# Mutating a nanobody against a MIP18 family-like protein

The target is a MIP18 family-like domain-containing protein from Thermococci.

Target sequence: MGRREILELLKSVKNPFTDMDIVSEGLVTKVEVDEVENKVRIYVAFARHTPPHPFVMAVNWPLQAKIVRDMVKVLEDKVGYLEILDDTTLQRYYPLNDEE

Starting nanobody, numbered sequentially along the chain: QLQLVESGGGLVQAGGSLRLSCTASGSTAAMGWFRQGPGKEREFVAVIIVRADLLYYVDSVKGRFTISRDNAKNTLYLQMNSLKSEDTAVYYCAAIPISDLDYDYWGKGTRVTVSS

A model of the two together, with the target as the first chain:
Amino acid sequence: MGRREILELLKSVKNPFTDMDIVSEGLVTKVEVDEVENKVRIYVAFARHTPPHPFVMAVNWPLQAKIVRDMVKVLEDKVGYLEILDDTTLQRYYPLNDEE
Amino acid sequence: QLQLVESGGGLVQAGGSLRLSCTASGSTAAMGWFRQGPGKEREFVAVIIVRADLLYYVDSVKGRFTISRDNAKNTLYLQMNSLKSEDTAVYYCAAIPISDLDYDYWGKGTRVTVSS
């Protein structure tokens, strides 16, 4: 599955806070595809879009978790390996220790 | 710019209930509650993300507290049931205005005291 097809699937995922899809909003900043190994790595702009105000942080944490779950839901049956990373800190949002 | 006015705090016996209210002066994208107990750091309690109807609670209040909102009145509620002495705190309303998602605003707080 190529980069374009992955981006089209990701357009079905909305940011509940802005009511925009995560691709059009610019939250998805990079998609790396290894078509031979069927491996996809997606970079998201979560950290740099979360200013350090206490309630803003409290809102964004569950929001970002939901967005990651929705991204996994639309892709998990279509790719062999999926990683979701922060585009600034490289923190891994998926997979996590619980392998969901 | 955004003003938040809390009400509903008071003295209540353990096992009792109390309902807090918070009215915002304008439209919000998110509203929620924090609290600060005696000698403790301010801690998150609950949030509602208005458009998505996404609700989240700290584990210590799940099943006992319910956050809700009246959209027409820009008013946030916290229904607190089965109150415990450790729920004693000043409860703060917080909000993010729909016009600027990068800033949070806070009320002055309302005191809740749970007696044994």

All structures here are computed models, and the binding outcomes drawn from them are predictions, not measurements.

## Trial 1: D104E

For binding to the target, D104E is predicted to be inconsequential, so the starting design remains the reference, the best design so far. Binder Asp104 hydrogen-bonds to the backbone of target Phe55 and Val56, both in a helix, and lies against His53. Glutamate preserves these interactions, which probably explains why it is tolerated, although it loses packing against Val56 and binder Trp106 loses contact with target Pro54.

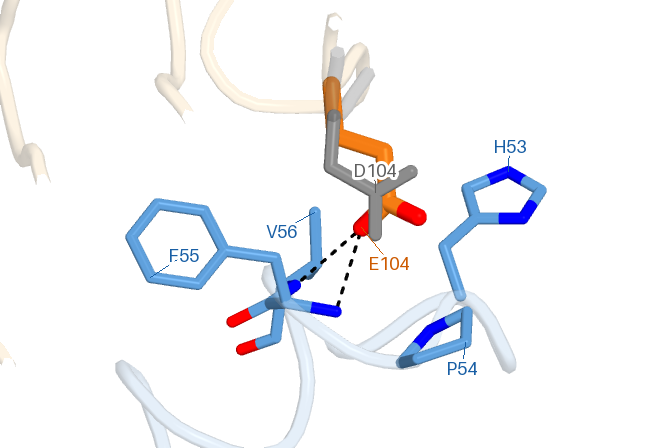
D104E beside target His53, Pro54, Phe55 and Val56, with the old side chain gray, the new one orange and target residues blue. In every panel, a dashed line is a polar contact in that particular model; the text goes by what most predictions agree on, which may be fewer bonds.

## Trial 2: D102A

Compared with the reference, D102A produces equivalent predicted binding and is not kept. Binder Asp102 rests against Pro51 in a target loop, whereas alanine only grazes Pro51, His53 and Val56. Alanine removes the carboxylate altogether, so the result suggests that this aspartate contributes little on balance.

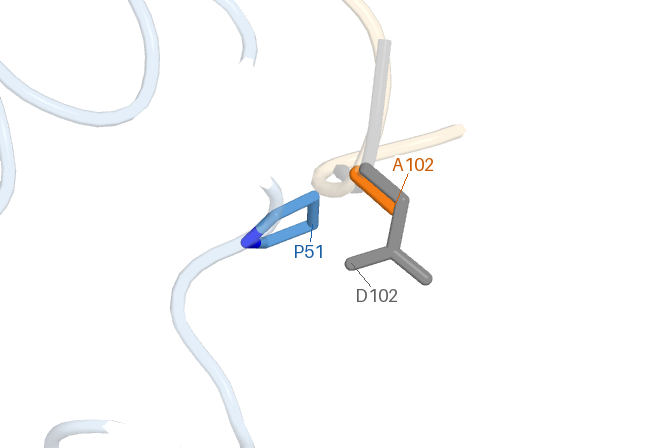
D102A beside target Pro51.

## Trial 3: A52W

For A52W, the model expects binding to rise, and the mutation joins the reference. Binder Ala52 touches only Pro16 in a target loop. Tryptophan keeps that contact, extends to target Lys14 and hydrogen-bonds to target Asp19. Its indole offers both a broad nonpolar face and an NH donor, and the gain plausibly comes from engaging the target beyond Pro16.

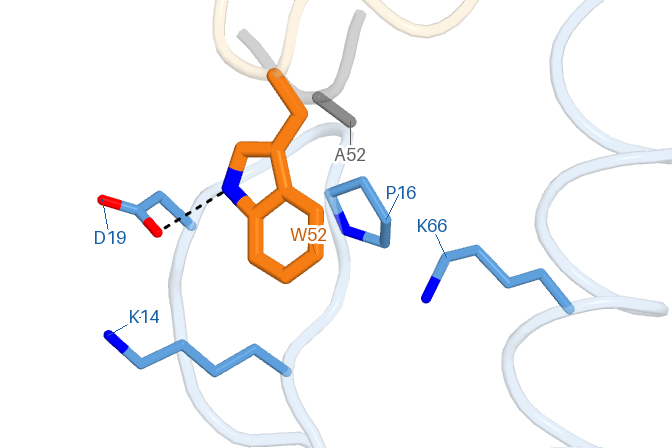
A52W among target Lys14, Pro16, Asp19 and Lys66.

## Trial 4: D104E

Now made alongside Trp52, D104E is expected to leave affinity intact, and the reference keeps Asp104. Glutamate again holds the backbone hydrogen bonds to target Phe55 and Val56 while giving up packing against Val56. Target Pro54 trades its contact with binder Trp106 for one with binder Phe34. The extra methylene appears to fit without offering any advantage.

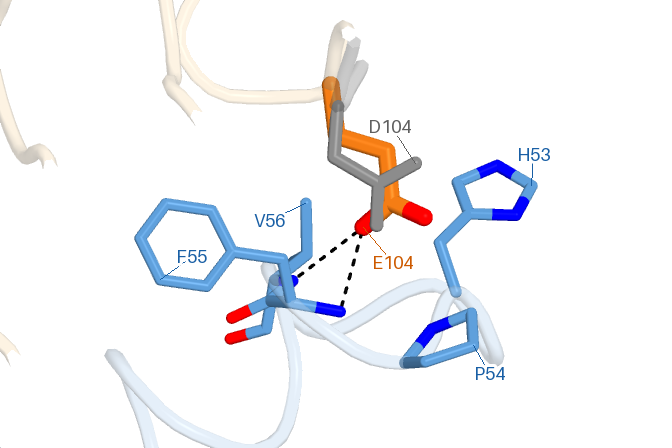
D104E near target His53, Pro54, Phe55 and Val56.

## Trial 5: L101N

L101N makes little difference to modelled binding and is set aside. Both leucine and asparagine at this binder position lie against target Phe17. Meanwhile, the hydrogen bond from binder Arg51 moves from the backbone of target Thr18 to that of Phe17. Since a polar amide serves about as well as leucine, position 101 does not seem to need a strongly hydrophobic side chain.

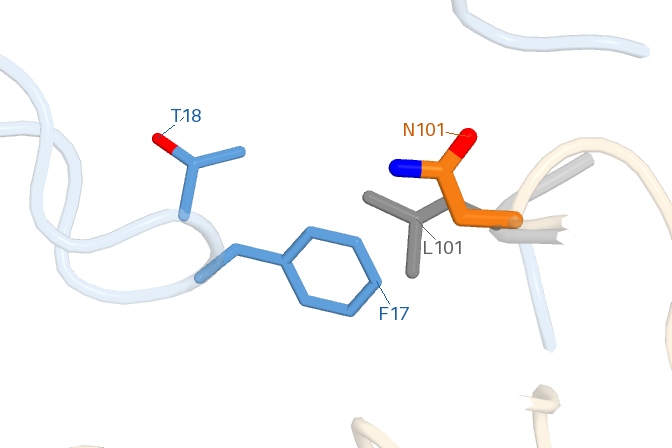
L101N beside target Phe17 and Thr18.

## Trial 6: D102L

Set against the reference, D102L gives much the same predicted binding, so Asp102 stays. Leucine takes over the aspartate's contact with target Pro51, and binder Tyr103 picks up a contact with target His53. A nonpolar side chain is a natural partner for a proline ring, but changing the character of this contact apparently earns little.

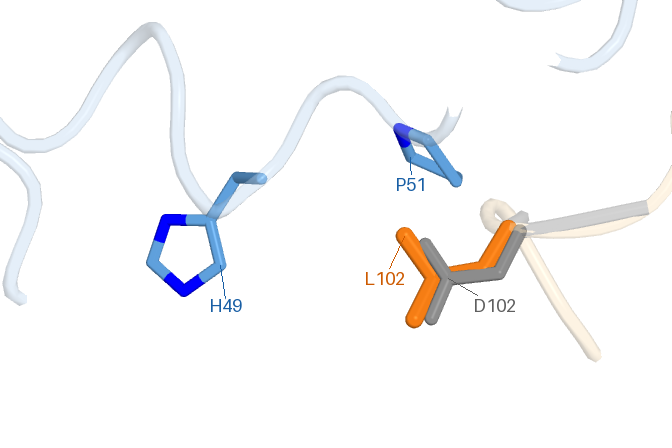
D102L near target His49 and Pro51.

## Trial 7: R51T

With R51T, the model expects binding to hold, and the reference is unchanged. Binder Arg51 touches target Thr18 and hydrogen-bonds to its backbone. The much shorter threonine bonds to the backbone of target Pro16 instead. Loops often leave backbone groups exposed, and the new attachment may simply make up for the old.

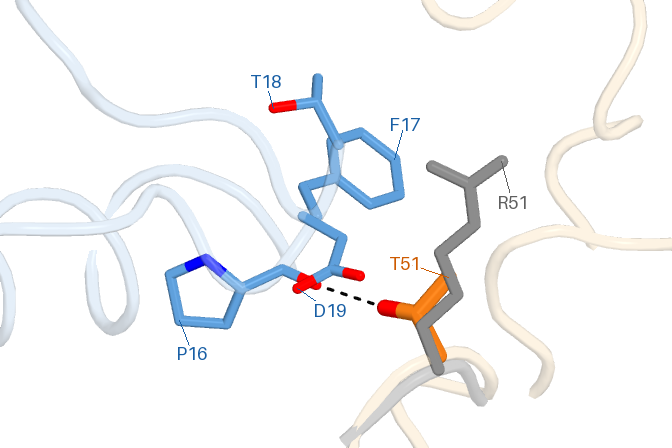
R51T along target Pro16, Phe17, Thr18 and Asp19.

## Trial 8: W52I

W52I is expected to leave affinity about where it is, so Trp52 is retained. Isoleucine loses the contact with target Lys14 and the hydrogen bond to Asp19, but keeps Pro16 and reaches Lys66. Nearby, binder Arg51 shifts its backbone hydrogen bond from target Thr18 to Pro16 and settles against that proline, while binder Leu54 loses contact with it. The bond to Asp19 thus appears replaceable when other contacts form.

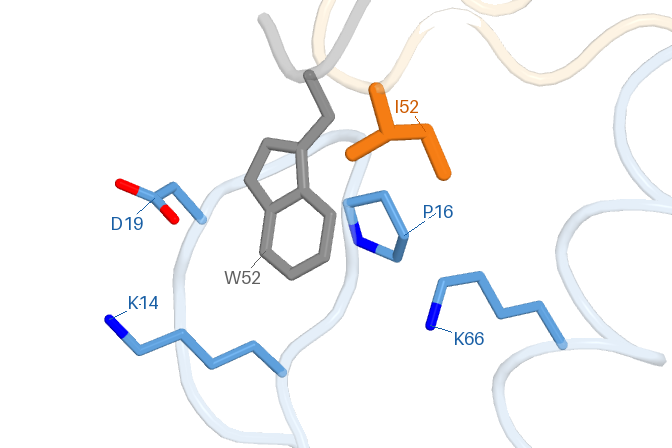
W52I among target Lys14, Pro16, Asp19 and Lys66.

## Trial 9: W52F

For binding to the target, W52F is predicted to be harmful, and it is dropped. Phenylalanine touches only target Pro16, losing Lys14 and the hydrogen bond to Asp19 without reaching Lys66 as isoleucine does. Binder Ile49 also loses target Phe17, although binder Tyr103 gains target His53. An aromatic ring alone seems insufficient here: the side chains that fare better also find partners beyond Pro16.

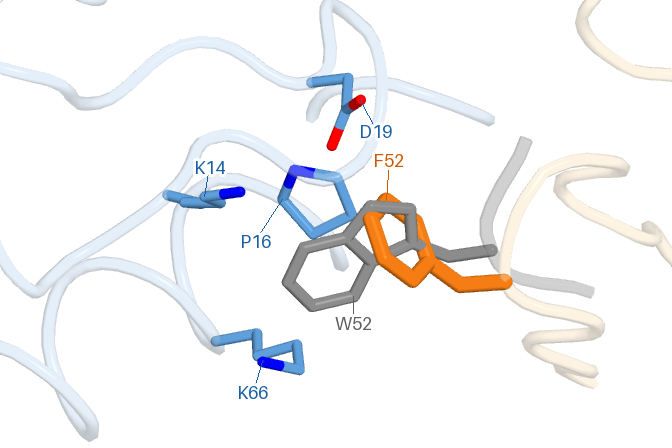
W52F among target Lys14, Pro16, Asp19 and Lys66.

## Trial 10: V47L

Compared with the reference, V47L produces tighter predicted binding and is carried forward with A52W. Binder Val47 contacts only target Phe55, while leucine, longer by a carbon, also reaches Ala58 and Val59 along the helix. Binder Phe44 gives up its contact with Ala58, and binder Trp52 gains target Lys66. Fuller coverage of the helix's nonpolar face is a likely source of the improvement.

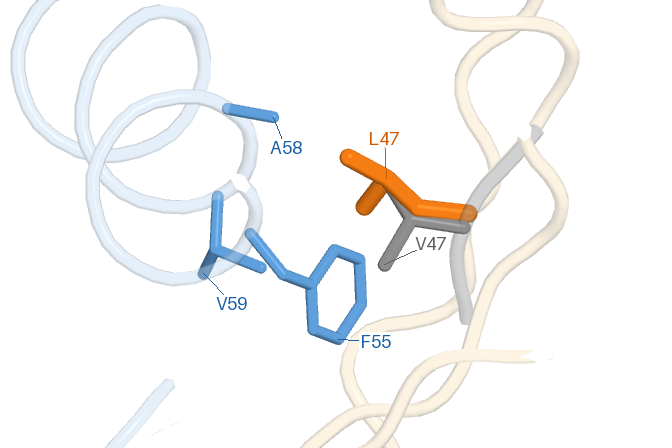
V47L against target Phe55, Ala58 and Val59.

## Trial 11: D102E

For D102E, the model expects binding to strengthen, and the reference becomes A52W+V47L+D102E. Glutamate keeps the aspartate's contact with target Pro51 and also lies against target His49, forming a hydrogen bond to it. The charge is unchanged, so reach is the likely explanation. Aspartate seems too short for this bond, and the alanine and leucine side chains tried earlier cannot make it.

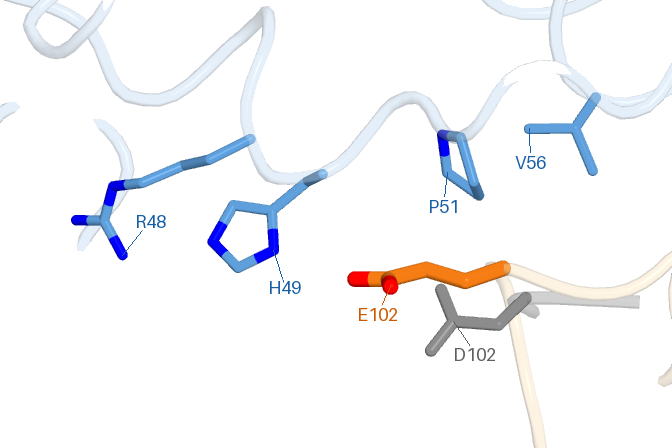
D102E near target Arg48, His49, Pro51 and Val56.

## Trial 12: W52D

W52D is expected to lower affinity for the target, so Trp52 stays. Aspartate retains target Pro16 but loses Lys14, Lys66 and the hydrogen bond to Asp19. Binder Arg51 leaves target Thr18 for a salt bridge with Asp19, and binder Ile49 loses Pro16. An acid might seem suited to the nearby lysines, but this short one pairs with neither, and the smaller footprint probably accounts for the decline.

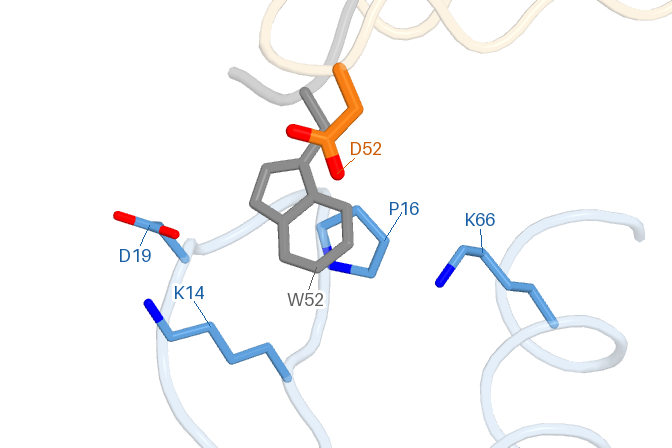
W52D among target Lys14, Pro16, Asp19 and Lys66.

## Trial 13: R51L

R51L has no appreciable effect on predicted binding and is not adopted. Leucine still touches target Thr18 but cannot make arginine's hydrogen bond to its backbone. Taken with R51T, this suggests that binder position 51 needs neither a positive charge nor that bond. An interface hydrogen bond can be worth little when water would satisfy the same groups.

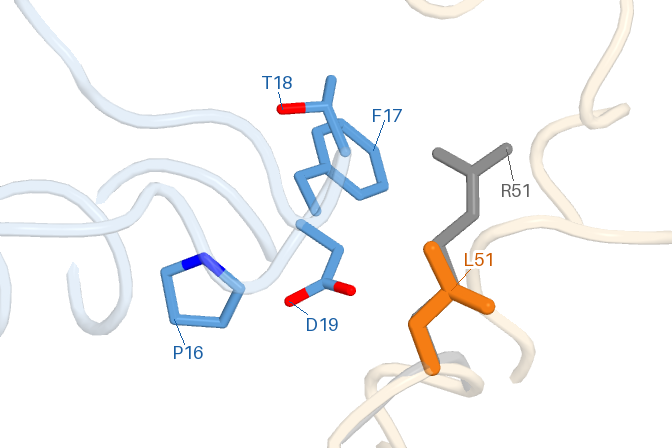
R51L along target Pro16, Phe17, Thr18 and Asp19.

## Trial 14: A30Y

Relative to the reference, A30Y produces far looser predicted binding and is rejected. The methyl group of binder Ala30 sits against target Phe55 and Val59. The tyrosine variant cannot be placed reliably on the target, so its contacts are unknown. A reasonable inference is that the large ring has no room where alanine fits.

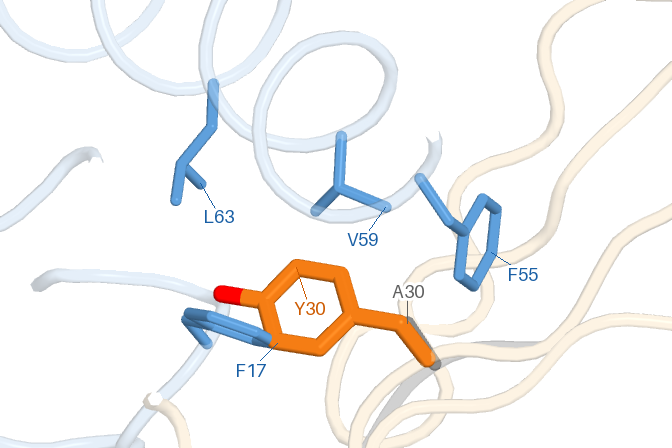
A30Y laid onto the earlier design's pose, near target Phe17, Phe55, Val59 and Leu63.

## Trial 15: A94L

For A94L, the model expects binding to hold steady, and the reference keeps Ala94. Alanine and leucine both contact target Phe55. With leucine present, binder Trp106 loses Phe55 and binder Phe34 gains target Pro54, so the added bulk seems to redistribute packing without improving it.

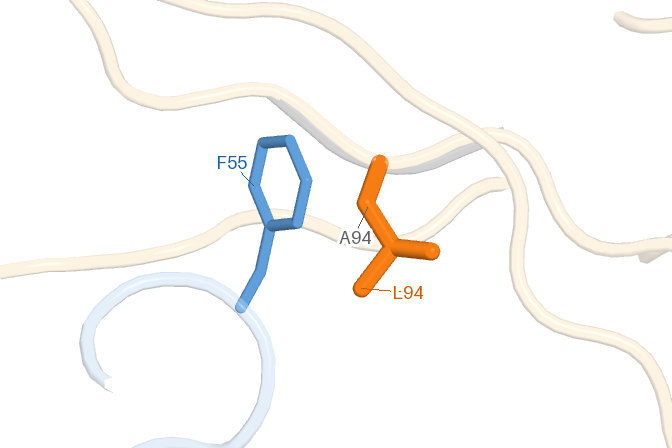
A94L beside target Phe55.

## Trial 16: A95F

A95F is expected to reduce affinity and is discarded. Binder residue 95 only skims target Phe55 as either alanine or phenylalanine, and binder Phe34 gains a contact with target Pro54. These contacts do not explain the loss.

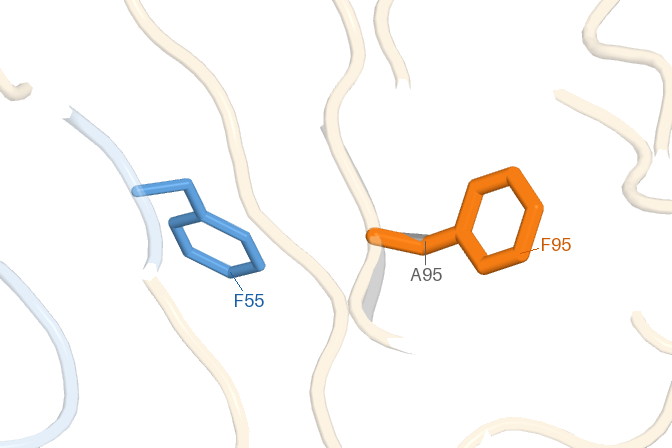
A95F near target Phe55.

## Trial 17: D104S

D104S is predicted to harm binding, so Asp104 remains. Serine still touches target Phe55, but loses the packing against His53 and Val56 and the hydrogen bonds to the backbone of Phe55 and Val56. Binder Phe34 gains target Pro54, evidently without making up the difference. Since glutamate keeps those bonds and is tolerated, a carboxylate that reaches the helix backbone appears to be the useful feature.

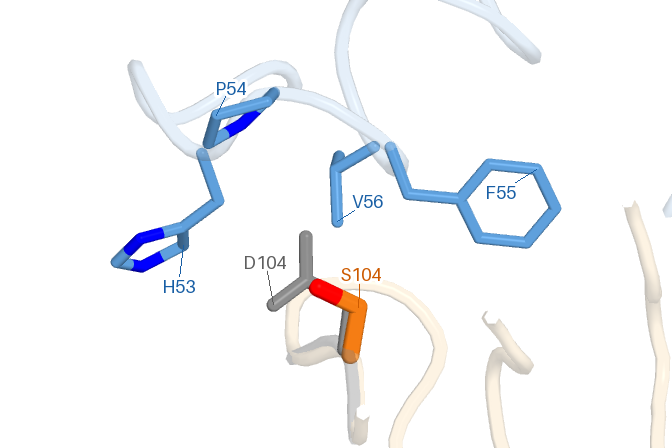
D104S beside target His53, Pro54, Phe55 and Val56.

## Trial 18: I96F

Compared with the reference, I96F gives much weaker predicted binding and is not kept. Binder Ile96 bridges the target's loop residue Phe17 and its helical residues Phe55, Val56 and Val59. With phenylalanine, the model finds no trustworthy arrangement of the complex. Both side chains are hydrophobic, so the likely problem is shape: a larger, rigid ring may not fit the space that branched isoleucine fills.

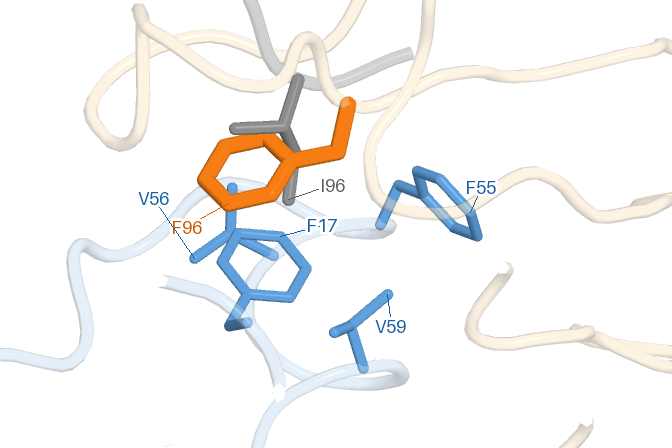
I96F among target Phe17, Phe55, Val56 and Val59.

## The final design: V47L+A52W+D102E

The best design overall carries V47L+A52W+D102E. It is predicted to bind far better than the starting nanobody, and its interface is modelled with confidence.

Final sequence: QLQLVESGGGLVQAGGSLRLSCTASGSTAAMGWFRQGPGKEREFVALIIVRWDLLYYVDSVKGRFTISRDNAKNTLYLQMNSLKSEDTAVYYCAAIPISDLEYDYWGKGTRVTVSS

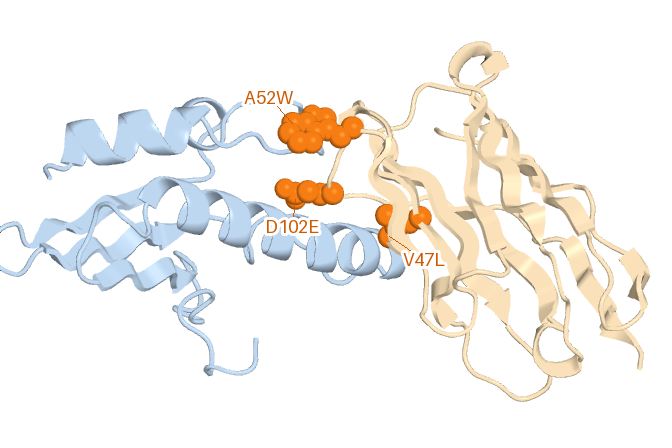
The whole final complex, with the target pale blue, the binder pale orange and the side chains changed by V47L+A52W+D102E as orange spheres.

## What this target wants from a binder

The predictions favor closely fitted nonpolar side chains around target Phe17 and the helical surface bearing Phe55, Val56, Ala58 and Val59. Binder Ala30, Leu47, Ile49 and Ile96 cover this region, with Phe34, Ala94 and Trp106 also meeting Phe55. Modest growth to leucine is favored at binder position 47, while the aromatic replacements tried at 95 and especially at 30 and 96 are best avoided.

Around that core, the predictions reward reach. They favor aspartate or glutamate at binder position 104 to bond with the backbone of target Phe55 and Val56, and glutamate at 102 to reach target His49. At binder position 52 they favor tryptophan, or about equally isoleucine, each spanning target Pro16 and a nearby lysine. Serine at 104 and phenylalanine or aspartate at 52 shed contacts and weaken predicted binding. Binder positions 51, 94 and 101 tolerate the substitutions tried, with no predicted gain.